Fitting an antibody to a bacterial ferredoxin domain

How does an antibody grip a surface where oily side chains lie among acidic ones, beside a loop rich in glycine and cysteine? Covering hydrocarbon is generally favorable, but every carboxylate or backbone amide taken out of water needs a new partner. That is the problem posed by our target, a bacterial 2Fe-2S ferredoxin-type domain-containing protein. All the structures and binding effects here are inferred by computation, with none measured.

The target sequence is: MIKVTYRSADGAEQAVAVEPGMSVMEVAMLQNVDGIVAECGGGCSCATCHVFVDDQWYDSFDAPADEESSMLEFLDGVQPTSRLSCQLLLRPDHDGLSLRTPHTQG

The starting antibody Fv is: VH: EVQLVQSGAEVKKPGSSVKVSCKASGGSFSKSLISWVRQAPGQGLEWMGAIIPKYGTPNYAQKFQGRVTITADESTSTAYMELSSLRSEDTAVYYCARGEVLKTSLHYWGQGTLVTVSS VL: NFMLTQPHSVSESPGKTVTISCTRSSGYIIFYPVQWYQQRPGSAPTTVIYENDKLPSGVPDRFSGSIDSSSNSASLTISGLKTEDEADYYCQSTDSLGIYLVFGGGTKLTVL

The predicted pose of the binder on its target:
């Protein structure tokens, strides 16, 4: 089990305990994380996968592939720590992972 | 209203290439997902690839990698699909279809373009 | 990647209910929204269900979609079956980015 903490733009926190092997998006969908689930309506197929990975954790994930990098350029509010959460695979060394959701997805 | 109008039917010889056009009207062309889907006679739908015109880099199904080229021209709101090294099994109706970026549904379909490959 | 498997054909009488299945071979179907398309002979496909269970404007509410996580499958259900429903039906899903689309093999619905 690893602990993942989602922080909303409004400052709310939601910590979840999960087994490694799922993506950050898949965990958010299963755990009904505010700010991600509401935008997608129970499925991830939209720009609502956007998260900001905290600085200390950003390099713990593989660099974004060209497809992800180009898709990020379409989003409003992109920052240097922006990722698409469907691309962030959770590993055992991600215990304590912290990330933020944007104010609006898209 | 959104419409996708494709170029007319073509008859091609084996080993040649075909380029099908798909002109979009209405809606935002640049930020849409334009997919190409083919259907051989009596067969199912087969996704070939897609492009987001503003992004400019297409994505291809593995089966067609190396033979298909998908492009878009934002100034004319037209997408193109070119299939090279044609074989008889490439005889099919070729559709363009439009969806939204990062969504999976194809909301609008062109009328289809019959490409016949025969000796 | 993955495959979507549908029965080749189904048939049922007018007024009855038919269900067409769509099974995903890898990855969990609950994470990847499923669309259903209807195609009549000589016509382009049209959407009858999108995002698992949503109906486009103009599609009768006797069409419904559902997901079953235990069998890793989606279903299209048509109640009050009419002869005009005779068509080919395709399910469709995607990878995580929504760029690489996959269609099921298609199901021919015959209304007898």
């Amino acid at each position: 089990m690893i602990k993942v903490t989602y922080r909303s733009a409004d400052g709310a926190e939601q910590a979840v305990a999960v087994e490694p092997g799922m993506s950050v998006m898949e965990v958010a969908m299963l755990q009904n994380v505010d700010g991600i689930v509401a935008e997608c309506g129970g499925g991830c197929s939209c720009a609502t996968c956007h998260v900001f990975v905290d600085d200390q954790w950003y390099d713990s994930f593989d660099a974004p592939a060209d497809e992800e990098s180009s898709m990020l350029e379409f989003l409003d509010g992109v920052q240097p720590t922006s990722r698409l959460s469907c691309q962030l695979l959770l590993r055992p060394d991600h215990d304590g992972l912290s990330l933020r959701t944007p104010h609006t997805q898209g | 209203e959104v419409q996708l109008v494709q170029s007319g039917a073509e008859v091609k010889k084996p080993g040649s290439s075909v380029k099908v056009s798909c002109k979009a009207s209405g809606g935002s062309f640049s930020k849409s997902l334009i997919s190409w889907v083919r259907q051989a006679p009596g067969q199912g739908l087969e996704w070939m690839g897609a492009i987001i015109p503003k992004y400019g880099t297409p994505n291809y199904a593995q089966k067609f990698q190396g033979r298909v080229t998908i492009t878009a021209d934002e100034s004319t709101s037209t997408a193109y699909m070119e299939l090279s090294s044609l074989r008889s099994e490439d005889t099919a109706v070729y559709y363009c279809a439009r969806g939204e970026v990062l969504k999976t549904s194809l909301h609008y379909w062109g009328q289809g373009t019959l490409v016949t490959v025969s000796s | 990647n993955f495959m979507l498997t549908q029965p080749h054909s189904v048939s049922e009488s007018p007024g009855k209910t038919v269900t067409i299945s769509c099974t995903r071979s890898s990855g969990y179907i609950i994470f990847y929204p499923v669309q259903w398309y209807q195609q009549r002979p000589g016509s382009a496909p049209t959407t009858v269900i999108y995002e698992n269970d949503k109906l486009p404007s103009g599609v009768p509410d006797r069409f419904s979609g559902s997901i079953d996580s235990s069998s890793n499958s989606a279903s299209l259900t048509i109640s009050g079956l009419k002869t005009e429903d005779e068509a080919d039906y395709y399910c469709q899903s995607t990878d995580s980015l929504g760029i690489y689309l996959v269609f099921g093999g298609g199901t021919k619905l015959t209304v007898l």

Numbering runs sequentially along each chain. Antibody residues carry the label VH or VL, and unlabelled residues belong to the target. Each design is compared with the template, the best design so far.

We begin with VL Y32N, and predicted affinity falls. In CDR-L1, VL Tyr32 forms a hydrogen bond to the target's helical Glu26. Asparagine can also donate hydrogen bonds, but is probably too short to reach. The variant cannot be placed reliably on the target, so its contacts are unknown.

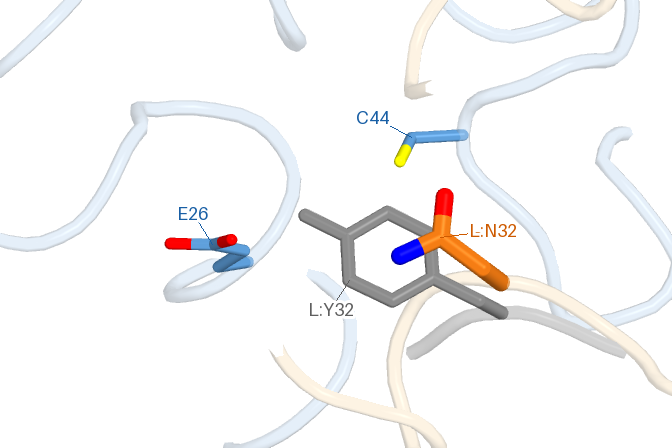
VL Y32N near Glu26 and Cys44, with the old side chain gray, the new one orange and target residues blue. The close-ups each come from a single predicted structure, whose polar contacts are dashed; the description keeps to bonds found in a majority of the models.

Pairing VH K103T with VL L97R also lowers predicted affinity. In the template, VH Lys103 in CDR-H3 bonds backbone to backbone with Ser45, while VL Leu97 in CDR-L3 rests against Gln87. A branched threonine might bend the loop, or arginine might fit poorly in the leucine's place, but there is no dependable structure to tell us.

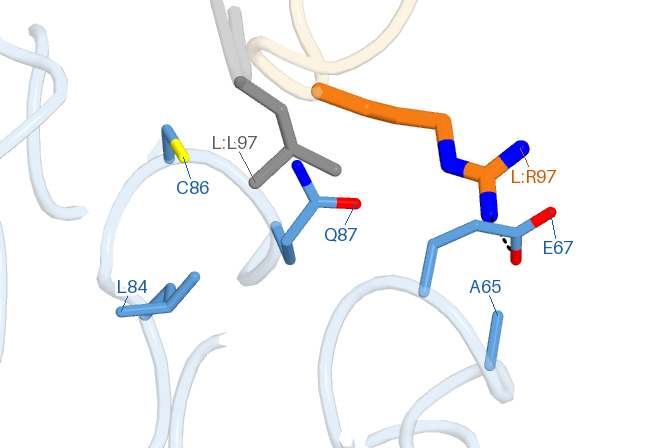
VL L97R with the target's Glu67, Leu84, Cys86 and Gln87.

The next design combines VH K54P, VL S96F and VL I99L, and predicted affinity drops. VH Lys54 ordinarily lies against Phe74 and VL Ile99 against Met71, while VL Ser96 touches Cys86 and hydrogen-bonds to Gln87. Putting a large ring at that small polar position is a plausible cost, though the new arrangement is uncertain and any of the substitutions could be responsible.

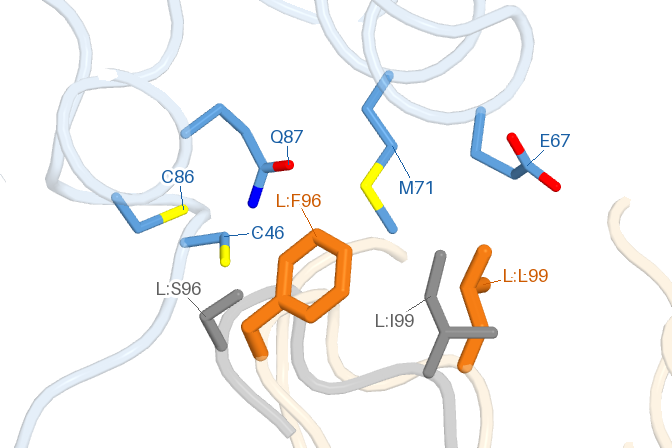
VL S96F and VL I99L near Met71, Cys86 and Gln87.

With VH L102G, VH T104S and VL F31Y, predicted affinity falls again. VH Leu102 nestles against Cys46, Ala47 and Met71, and its backbone bonds to that of Cys46. VH Thr104 only grazes Ser45, and VL Phe31 covers Glu26, Met29 and Leu30. Glycine presumably gives up the leucine's packing, and the added tyrosine hydroxyl may be awkward to bury, but no clear binding geometry emerges.

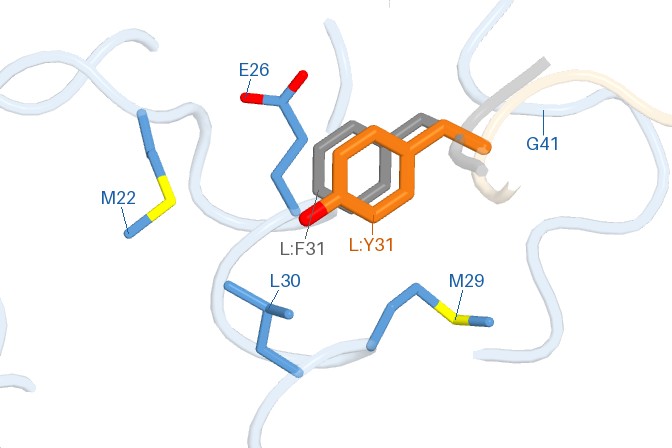
VL F31Y beside Glu26, Met29 and Leu30.

Now take VH Y55L alone: predicted affinity rises. In CDR-H2, the tyrosine contacts Ser70 and Phe74 on a target helix and hydrogen-bonds to Ser70. Leucine gives up the bond but keeps both neighbors, suggesting that in this setting nonpolar fit matters more than the hydroxyl. This design becomes the template.

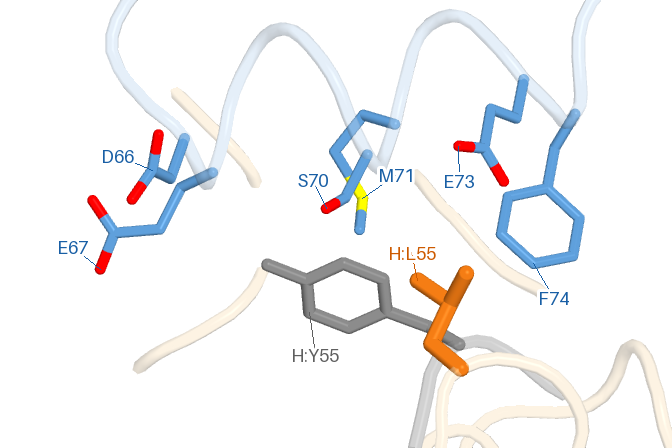
VH Y55L along the target helix bearing Ser70 and Phe74.

Adding VH G99Q and VH L102F raises predicted affinity, and both are carried forward. VH position 99 has no persistent target contact before or after. VH Phe102 keeps the backbone bond to Cys46 and the leucine's contacts in this template, Ser45, Ala47, Met71 and Leu75, while also pressing on Cys46. Nearby, Met71 exchanges contact with VH Ile52 for VL Leu97. The ring may fill the space between the target's loop and helix more completely.

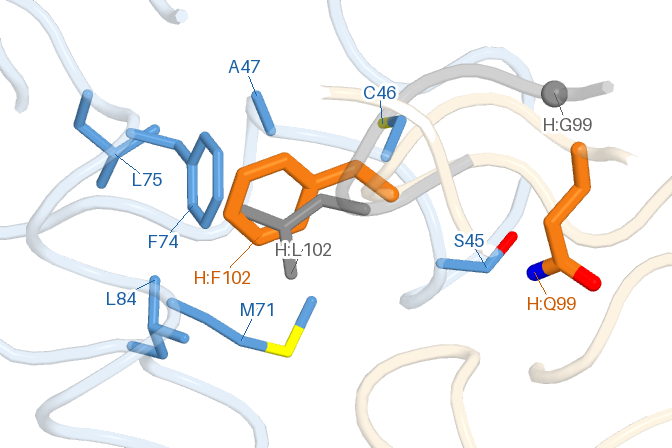
VH L102F and VH G99Q with Cys46, Ala47, Met71 and Leu75.

VH N59D, VL Y28S and VL Y100A come next, and predicted affinity falls steeply. In the template, VL Tyr28 leans on Met22, VL Tyr100 hydrogen-bonds to Glu67, and VH Asn59 just brushes that same glutamate. The variant has no trustworthy placement, but removing a donor to Glu67 while bringing a negative charge near it is a likely penalty.

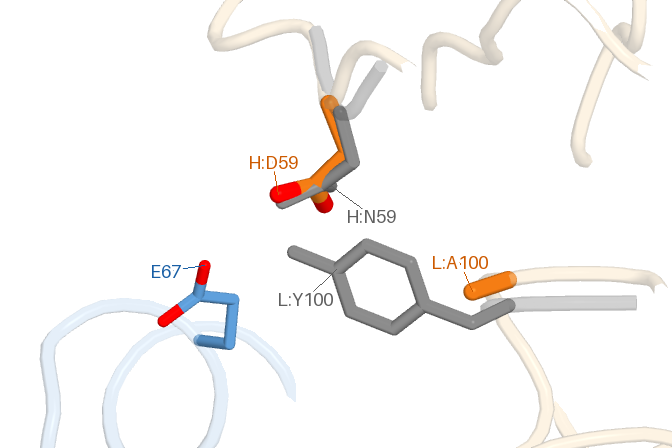
VH N59D and VL Y100A around the target's Glu67.

The reversal VH F102L, made alone, lowers predicted affinity. Leucine still touches Cys46, Ala47 and Met71, but loses Ser45, Leu75 and the backbone bond to Cys46. The bond from VH Lys103 to Ser45 and the contact of VL Phe31 with Met22 also disappear. Because VH Gln99 stays put, this comparison shows that the phenylalanine itself contributes.

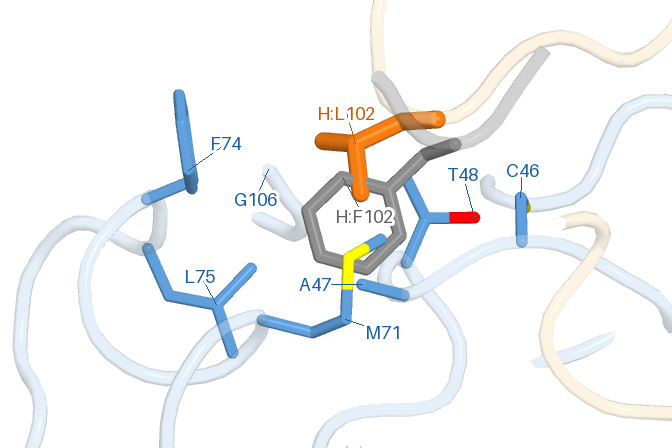
VH F102L among Cys46, Ala47, Met71 and Leu75.

Combining VH K31R, VH F102W and VL L97Q brings a large fall in predicted affinity. VH Lys31, in CDR-H1, had been touching Phe74, and VL Leu97 lay against Glu67, Met71 and Gln87. Tryptophan may be too big for the space around VH Phe102, and glutamine may be too polar beside Met71. Without a reliable model of the complex, both ideas remain conjecture.

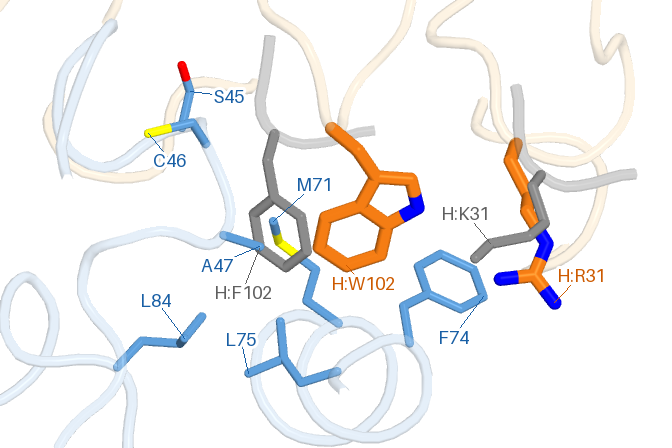
VH F102W and VH K31R near Cys46, Met71, Phe74 and Leu75.

For VH K31W, VH L55Y and VL L97H, predicted affinity again falls sharply. VH Lys31 and VH Leu55 both contact Phe74, so two larger rings there could crowd each other. Histidine, meanwhile, puts a polar ring where VL Leu97 met Glu67, Met71 and Gln87. How this variant would sit is unresolved, and the template stays.

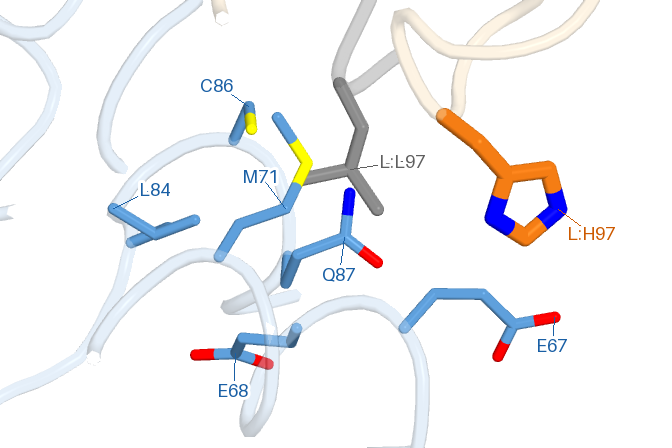
VL L97H, laid onto the earlier design's pose, near Glu67, Met71 and Gln87.

When VH L55Y is joined instead by VH P58V and VL Y28N, predicted affinity rises. VH Tyr55 spans Ser70, Glu73 and Phe74. VH Val58 only skims Glu67, where proline had no lasting contact, but its neighbor VH Thr57 now settles against Asp66 and Glu67 and hydrogen-bonds to Ser70. Perhaps removing proline lets CDR-H2 lie closer along the helix. VL Asn28 and VL Phe31 leave Met22, and VL Tyr100 loses its bond to Glu67, so those contacts appear dispensable here. All three substitutions enter the template, with their separate shares unknown.

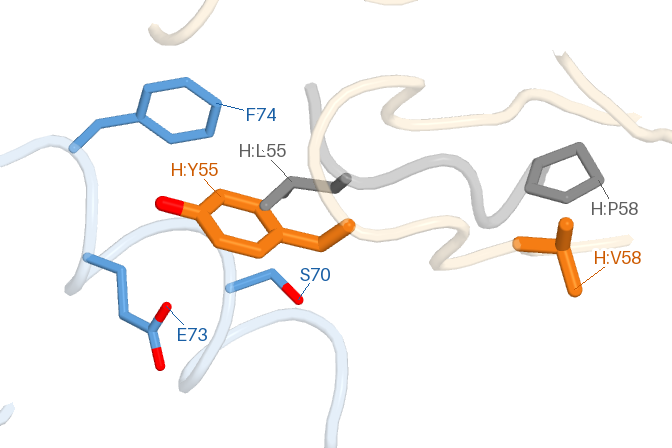
VH L55Y and VH P58V with Ser70, Glu73 and Phe74.

Repeating VH Y55L on this template makes predicted affinity fall. Leucine touches the same Ser70, Glu73 and Phe74, yet VH Thr57 loses its packing against Asp66 and Glu67, and VH Asn59 loses a hydrogen bond to Glu67. The substitution that helped earlier now hurts, possibly because tyrosine supports the rearranged loop. We keep VH Tyr55.

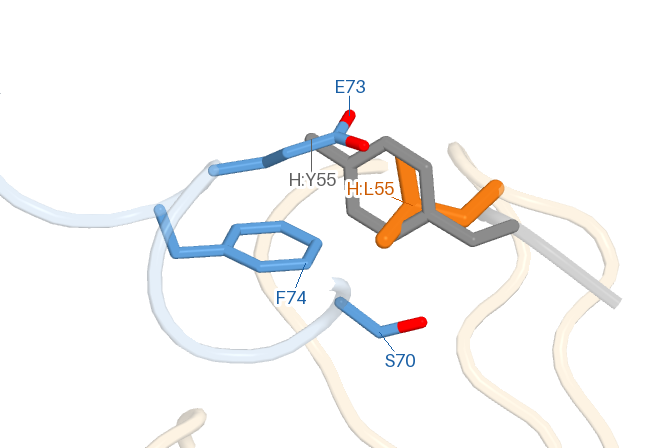
VH Y55L facing Ser70, Glu73 and Phe74.

With VL T94S, predicted affinity rises, giving us a new template. This CDR-L3 substitution removes only a methyl group, and neither residue holds a steady contact with the target. The contacts do not explain the gain.

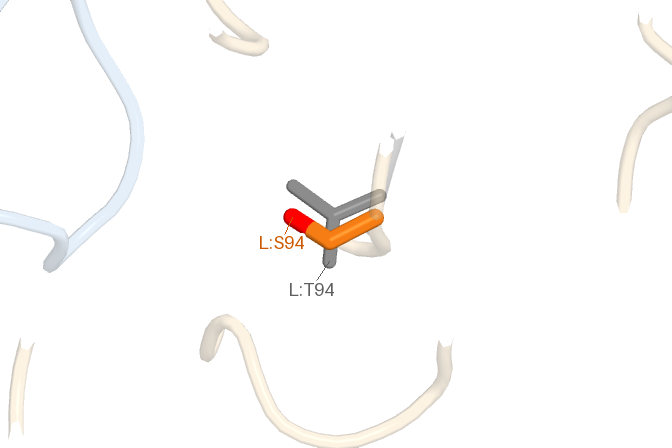
VL T94S, with no target residue close enough to be drawn.

Together, VH I52T, VH N59D and VH K103P send predicted affinity far down. VH Thr52 keeps Phe74 but loses the isoleucine's contact with Met71. VH Asp59 replaces a hydrogen bond to Glu67 with a nearby like charge, which probably repels. VH Pro103, like the lysine before it, hardly reaches the target. VH Lys54 and VH Tyr55 part from Phe74, and VH Thr57 from Asp66, and new contacts of VH Lys31 with Phe74 and VL Leu97 with Met71 evidently do not compensate.

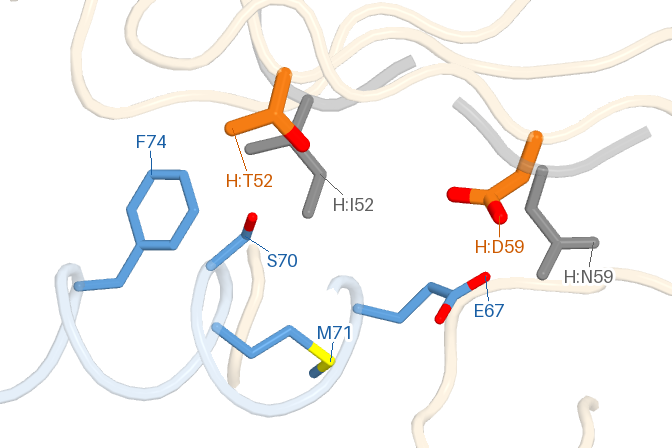
VH I52T and VH N59D beside Glu67, Met71 and Phe74.

After VH F102M and VL I99N, predicted affinity falls a long way. Methionine retains Ala47, Met71 and Leu75, but loses the ring's contacts with Cys44 and Leu84 and the backbone bond to Cys46. VL Ile99 lay against Glu67 and Met71, whereas asparagine scarcely meets Glu67. VH Val101 also leaves Met71, and VH Thr57 stops packing against Ser70. A flexible chain and a polar amide seem to make a poorer cover for this hydrophobic patch.

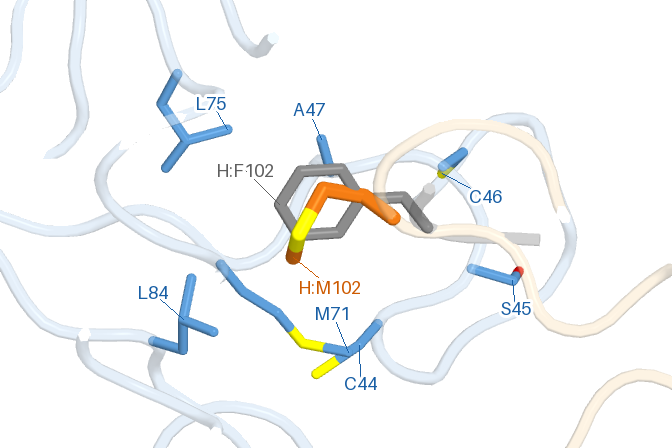
VH F102M among Cys44, Cys46, Met71, Leu75 and Leu84.

The best design overall is therefore the template carrying VH P58V, VH G99Q, VH L102F, VL Y28N and VL T94S. Its predicted affinity is far above that of the start, and its interface is modelled with confidence.

Its sequence is: VH: EVQLVQSGAEVKKPGSSVKVSCKASGGSFSKSLISWVRQAPGQGLEWMGAIIPKYGTVNYAQKFQGRVTITADESTSTAYMELSSLRSEDTAVYYCARQEVFKTSLHYWGQGTLVTVSS VL: NFMLTQPHSVSESPGKTVTISCTRSSGNIIFYPVQWYQQRPGSAPTTVIYENDKLPSGVPDRFSGSIDSSSNSASLTISGLKTEDEADYYCQSSDSLGIYLVFGGGTKLTVL

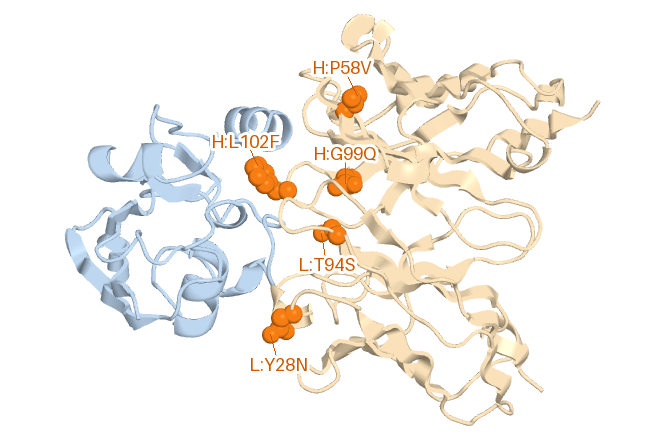
The whole final complex, with the target pale blue, the binder pale orange and side chains that differ from the start as orange spheres.

So what does this target want? The predictions favor a hydrophobic center, with phenylalanine at VH 102 reaching Ala47, Met71, Leu75 and Leu84 while its backbone pairs with Cys46. Aliphatic VH Ile52, VH Val101 and VL Ile99 surround Met71, and the first two join VH Lys54 and VH Tyr55 on Phe74. Whether tyrosine or leucine is preferred at VH 55 depends on the surrounding sequence.

Around that center, they favor neutral hydrogen-bonding groups: VH Thr57 for Ser70, VH Asn59 for Glu67, and a small VL Ser96 for Gln87 and the Cys44 backbone. VL Leu97 adds packing beside Gln87, and aromatic VL Phe31 covers Met29 and Leu30 while bonding to the Gly43 backbone.

The predictions argue against leucine at VH 102 and asparagine at VL 32. Less certainly, since these came in groups, they disfavor glycine, methionine or tryptophan at VH 102, an acid facing Glu67, and polar replacements at VH 52, VL 97 and VL 99.